Scientist: The target is the transcriptional repressor PaaX-like central Cas2-like domain-containing protein from Candidatus Doudnabacteria.

Target sequence: MPKAAKWDGRWWAVLADIPVKDRVWADQFRVKVKTLGFYPLQRTVWFYPFDPRDEIDFVAEFYHVYRFVTVIRVDKLNENDRQTLQKYFRDQKII

Starting binder: MTFLEAIEEVMETVKNESKSIKRFVLVEMLDKLKDLEEAKNPEEKAKVFYKIPYELRPFAEYFVKKVDNGEFNKEELKEYIEIVKELIKEYDQ

Modelled complex:
Amino acid sequence: MPKAAKWDGRWWAVLADIPVKDRVWADQFRVKVKTLGFYPLQRTVWFYPFDPRDEIDFVAEFYHVYRFVTVIRVDKLNENDRQTLQKYFRDQKII
Amino acid sequence: MTFLEAIEEVMETVKNESKSIKRFVLVEMLDKLKDLEEAKNPEEKAKVFYKIPYELRPFAEYFVKKVDNGEFNKEELKEYIEIVKELIKEYDQ
């Protein structure tokens, strides 16, 4: 997974709304996103502190779900979510 | 085709990808090896094969041929698991 020398305080979110008919691949995609070190803030929303677009594009194509996956940059979160994510990624020594 | 030749064929398709992506592909193969080791019957093995992405086809075909030829051996899987674990270490930071 990508890592910059310093974290800029911003987040990246991966959103995936995958149809039930694609469940075999969707289940594998979701397992691998978590294994790559993303934090599952919600069932279909995962967060990472660095730009994950190259890796997520590959993994989404690998499991044939690319058309259902969106990556966005997140500048600000509510205080509770921000604290949760910062604690998690600091405990992992990623930030 | 040997096990190592099948792995090399897979890794050739991602030779120009990042270190992180190469590691991901190796970890995927490791996970499928562990699933095959845990499979208790032909039905469970078939379910593992259905979950193997197309990009891992040389890897999948190696084991399909082993099963078809009556040569599938769980003791060899333990050896293959260790080989892939060692390969993954080359991509650790």

All structures and binding effects here are computed, not measured.

The first candidate is F24->E, replacing a helix 2 ring that touches target K32, F58, V59, F62 and Y63. What does that do to binding?

Colleague: Predicted binding becomes much weaker, and no reliable pose emerges. A charge is probably costly to bury in this largely hydrophobic patch. The starting binder remains our reference, the design each candidate builds on.

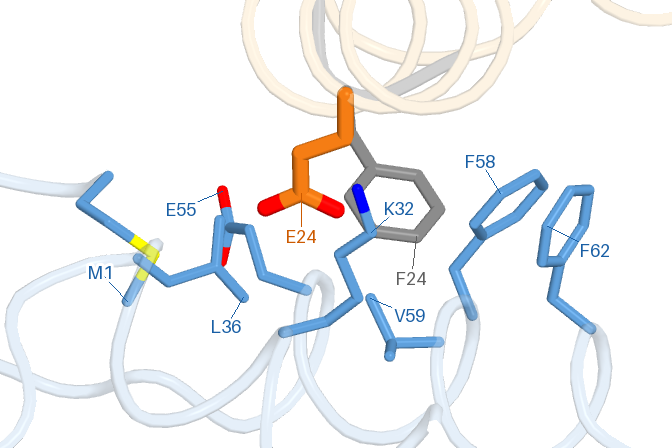
F24->E overlaid on the reference pose near target F58, V59 and F62, with the old side chain gray, the new orange and target residues blue. In every panel, a dashed line is a polar contact in that particular model; the description keeps to bonds found in a majority of the models.

Scientist: Binder E55, in a loop, rests against target F62. Could E55->L give a tighter hold?

Colleague: Yes, a far tighter predicted hold. Leucine touches both target F58 and F62, and binder Y54 gains a backbone hydrogen bond with target H64. A nonpolar side chain likely suits those two rings better than a carboxylate. This becomes the reference.

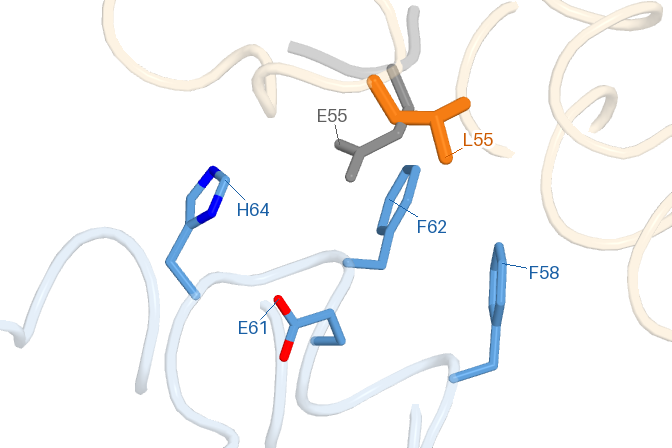
E55->L with target F58, E61, F62 and H64.

Scientist: Binder F24 covers the hydrophobic patch, Y50 touches target V24, and K51 makes a backbone hydrogen bond with target Q28. True or false: F24->D + Y50->V + K51->N boosts affinity.

Colleague: False; predicted affinity drops sharply, with no dependable pose. Another acid at position 24 is a plausible cause, though the three effects can't be separated.

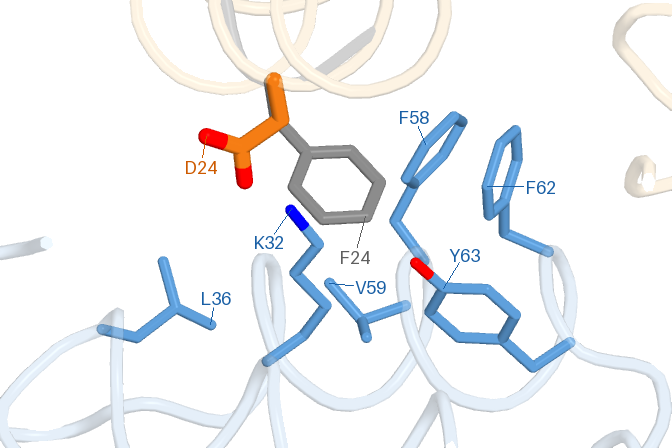
F24->D overlaid on the reference pose near target F58, V59, F62 and Y63.

Scientist: In the binder's loops, E17 touches target F58, P53 meets target W25, F62 and Y63, and Y54 lies against target H64. What happens to affinity with E17->M + P53->M + Y54->I?

Colleague: It is predicted to fall steeply, and the binder's placement becomes uncertain. Losing proline's rigidity may disturb its loop, but the other mutations could contribute.

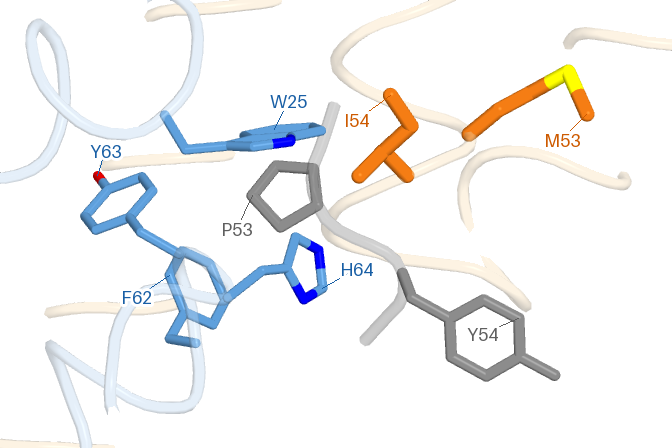
P53->M + Y54->I overlaid on the reference pose beside target W25, F62, Y63 and H64.

Scientist: Binder E28, on helix 2, forms a salt bridge with target K32, touches target F62 and Y63, and hydrogen-bonds to that tyrosine. How does E28->D fare against the reference?

Colleague: It fares better in the predictions and becomes the reference. Aspartate loses the salt bridge but keeps the rest, while binder K51 now nestles against target Q28. The shorter acid may fit more comfortably, though the contacts don't clearly explain the gain.

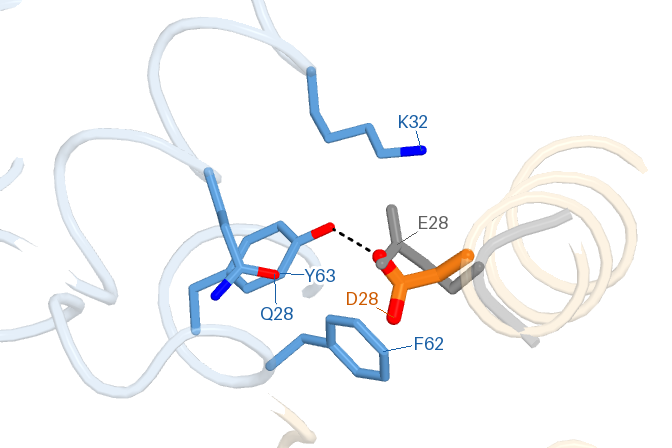
E28->D with target Q28, K32, F62 and Y63.

Scientist: Binder Y54 has its backbone hydrogen bond with target H64. What consequence does Y54->D have?

Colleague: Essentially none for predicted binding, so the reference stays. Aspartate leans on H64 and keeps the bond, which presumably needs no particular side chain.

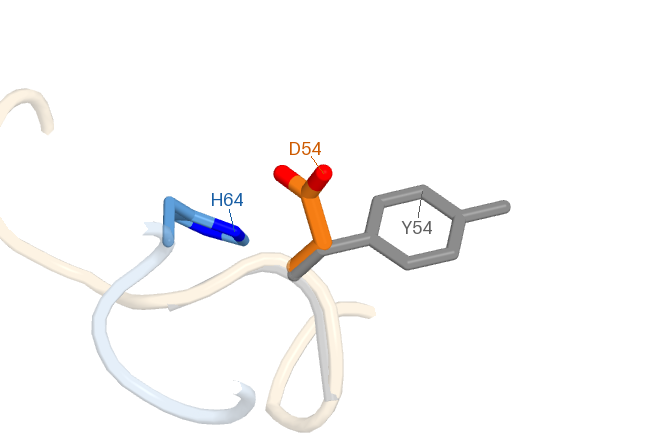
Y54->D beside target H64.

Scientist: Could Y54->L, at that same link to target H64, tighten the hold?

Colleague: No, the modelled hold stays similar, and we keep the reference. Leucine also preserves the bond and touches H64, again suggesting that the backbone matters most here.

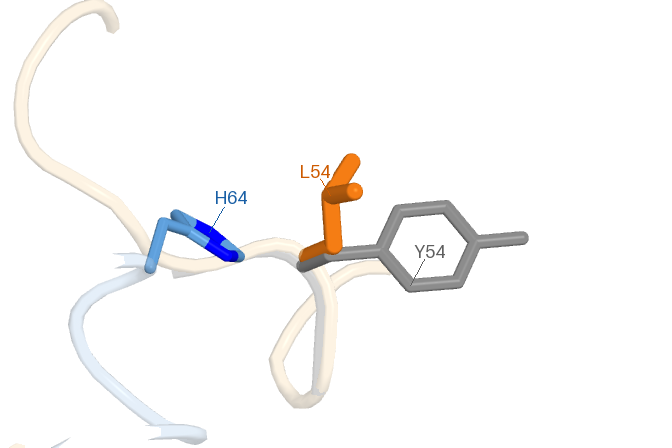
Y54->L beside target H64.

Scientist: On binder helix 2, S20 hydrogen-bonds to the backbone of target M1 and I21 touches target F58; binder Y54 still bonds with target H64. True or false: S20->Y + I21->A + Y54->D raises affinity.

Colleague: True, predicted affinity goes up, and all three enter the reference. Y20 trades the M1 bond for contact with target L36, E55 and V59. A21 still touches target F58, although binder V14 and L55 no longer do, and binder D54 keeps the H64 bond. Since Y54->D alone changes little, the other pair probably supplies the gain, perhaps with alanine making room for tyrosine.

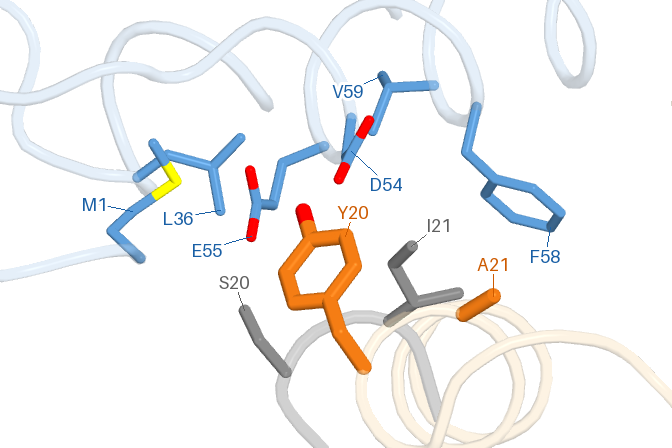
S20->Y + I21->A with target M1, L36, E55, F58 and V59.

Scientist: Binder D31, on helix 2, has a salt bridge to target K32. What happens to affinity with D31->H?

Colleague: Computed affinity holds steady, and D31 stays. Histidine hydrogen-bonds to the lysine instead, which may make up for the lost charge pair.

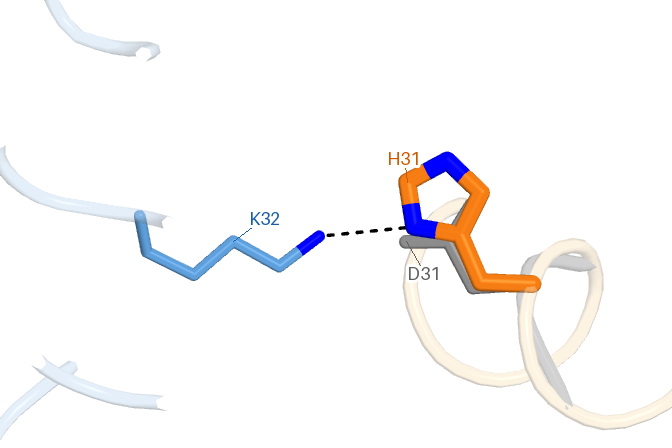
D31->H beside target K32.

Scientist: Binder K51, on helix 3, lies against target Q28 and shares a backbone hydrogen bond with it. How does K51->L compare?

Colleague: It is predicted to fare much worse. Leucine meets target V24 and W25 instead, and binder K32 also loses its hydrogen bond to target Q28. Binder D28 gains a salt bridge to target K32 but stops resting on target Y63. Leucine may be drawn toward nonpolar neighbors at the expense of the polar links around Q28.

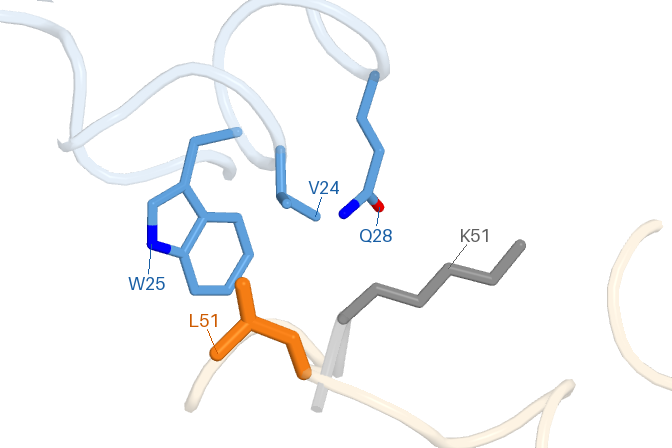
K51->L with target V24, W25 and Q28.

Scientist: Binder A21 sits against target F58. How does A21->Q affect binding?

Colleague: Modelled binding becomes far weaker. Glutamine still touches F58, but binder Y20 loses target V59. A longer, polar side chain may suit the ring poorly and nudge the tyrosine aside.

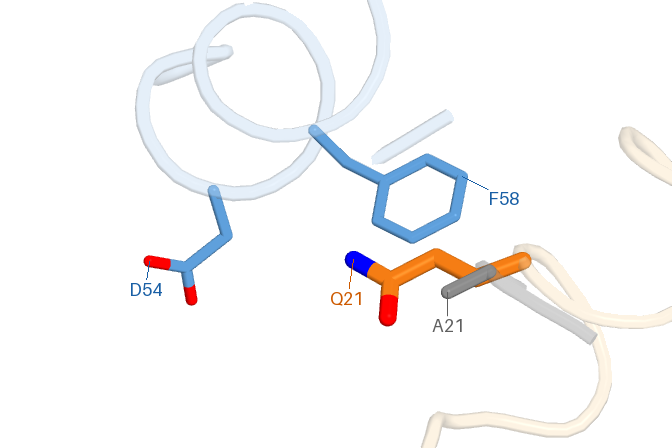
A21->Q with target D54 and F58.

Scientist: Binder F24 occupies the hydrophobic patch, D28 contacts target F62 and Y63, and binder K32 hydrogen-bonds to target Q28. Could F24->L + D28->L + K32->P grip more tightly?

Colleague: No, the expected hold is much looser, with no trustworthy pose. Proline may distort helix 2, while the leucines remove an aromatic ring and a hydrogen-bond acceptor. Any of these could be responsible.

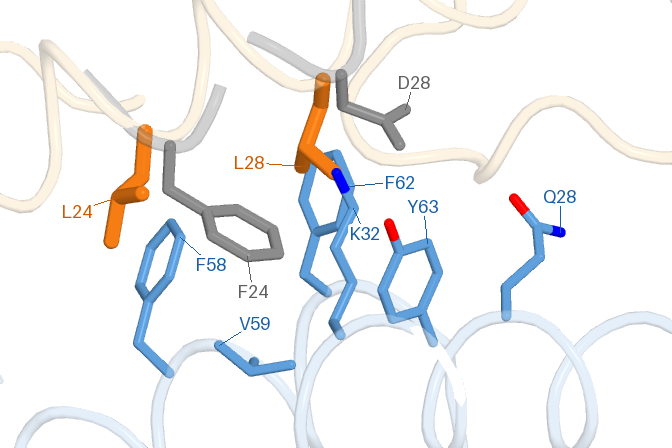
F24->L + D28->L overlaid on the reference pose near target K32, F58, F62 and Y63.

Scientist: Binder D31 pairs with target K32. True or false: D31->E boosts affinity.

Colleague: False; predicted affinity stays level, so the reference stands. Glutamate keeps the salt bridge, the flexible lysine apparently accommodating either length.

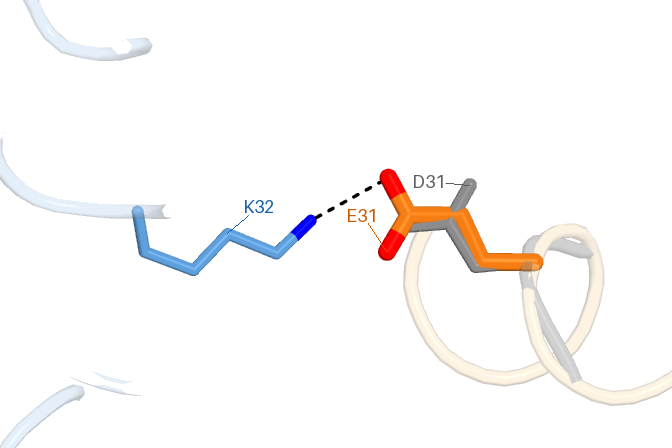
D31->E beside target K32.

Scientist: Binder V25, on helix 2, touches target F58, while binder K51 and D54 contact target Q28 and H64, respectively. What happens to affinity with V25->Y + K51->S + D54->Q?

Colleague: Predicted affinity falls. Y25 reaches target F58 and F62, while S51 and Q54 retain only their backbone hydrogen bonds. Binder E17 leaves target F58, and Y20 shifts onto that ring from target L36 and E55. Extra bulk at position 25 may rearrange the packing, but no single cause is isolated.

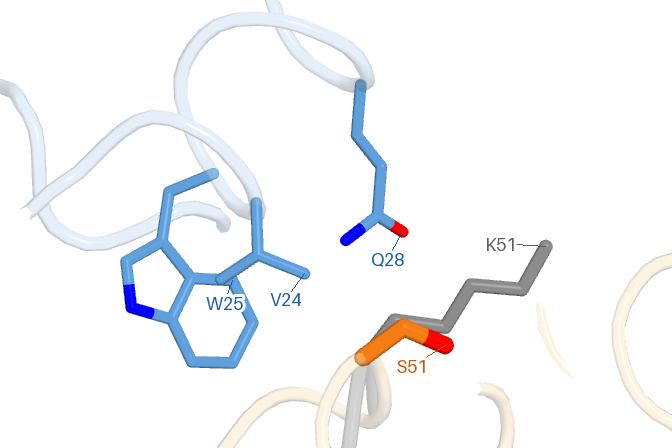
K51->S with target V24, W25 and Q28.

Scientist: Binder F24 spans the hydrophobic patch, binder K32 bonds to target Q28, and the binder's loop residue L56 touches target F62. How does F24->L + K32->R + L56->M fare?

Colleague: Far worse, by prediction. R32 and M56 keep those partners and binder V14 regains target F58, but L24 reaches only target K32, V59 and F62, missing F58 and Y63. That reduced coverage is the likeliest cause, though the other mutations may share the blame.

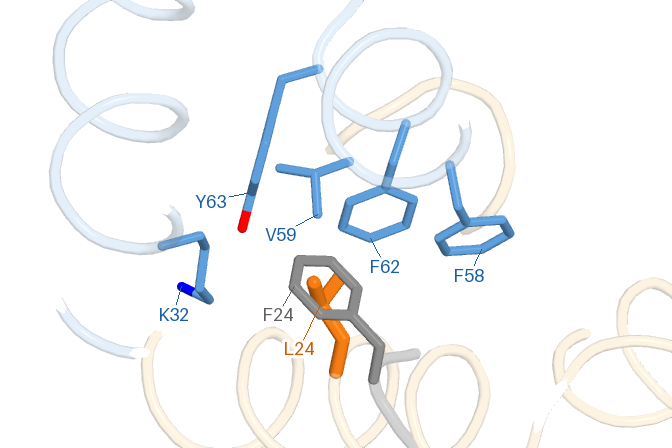
F24->L with target K32, F58, V59, F62 and Y63.

Scientist: Binder Y50 only grazes target V24 and W25, while binder L55 and L56 rest on target F62. What consequence does Y50->W + L55->A + L56->V have?

Colleague: Computed binding becomes much weaker. W50 just brushes target V24, and A55 and V56 still touch target F62. The contacts explain little, though smaller side chains may cover that ring less completely.

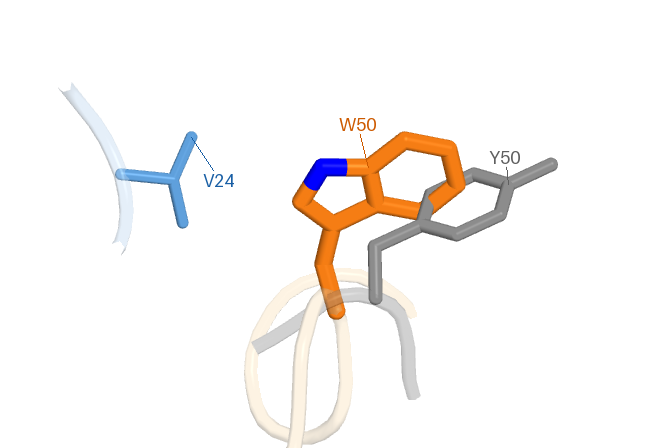
Y50->W beside target V24.

Scientist: Which design comes out best overall?

Colleague: The one carrying S20->Y + I21->A + E28->D + Y54->D + E55->L. It is predicted to bind far better than the start, with a confidently modelled interface.

Its sequence: MTFLEAIEEVMETVKNESKYAKRFVLVDMLDKLKDLEEAKNPEEKAKVFYKIPDLLRPFAEYFVKKVDNGEFNKEELKEYIEIVKELIKEYDQ

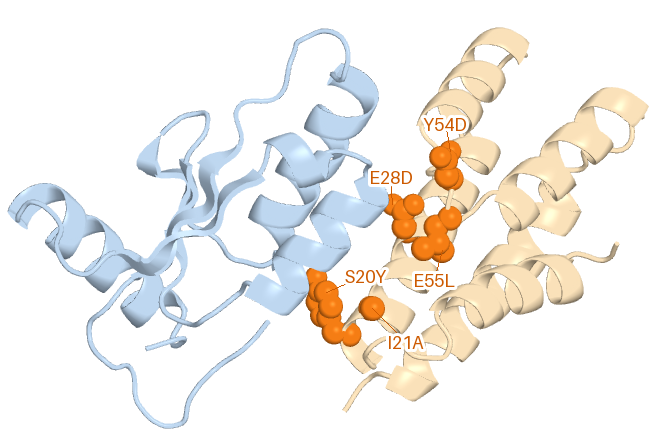
The whole final complex, with the target pale blue, the binder pale orange and side chains that differ from the start as orange spheres.

Scientist: So what does this target want from a binder?

Colleague: The predictions favor nonpolar cover for target F58, V59, F62 and Y63. The binder supplies it with phenylalanine at 24, valine at 25, proline at 53 and leucines at 55 and 56, extended by tyrosine at 20 paired with alanine at 21. Single mutations support the choices at 24, 55 and 21; the rest are inferred from combinations.

Around that core, they favor a short acid at binder 28 bonding to target Y63, and binder K32 and K51 engaging target Q28. Binder 31 accepts either acid or histidine, and 54 accepts tyrosine, aspartate or leucine. They disfavor an acid at binder 24, glutamine at 21 and leucine at 51, and, less certainly, shrinking 24, 55 or 56, or putting proline into helix 2.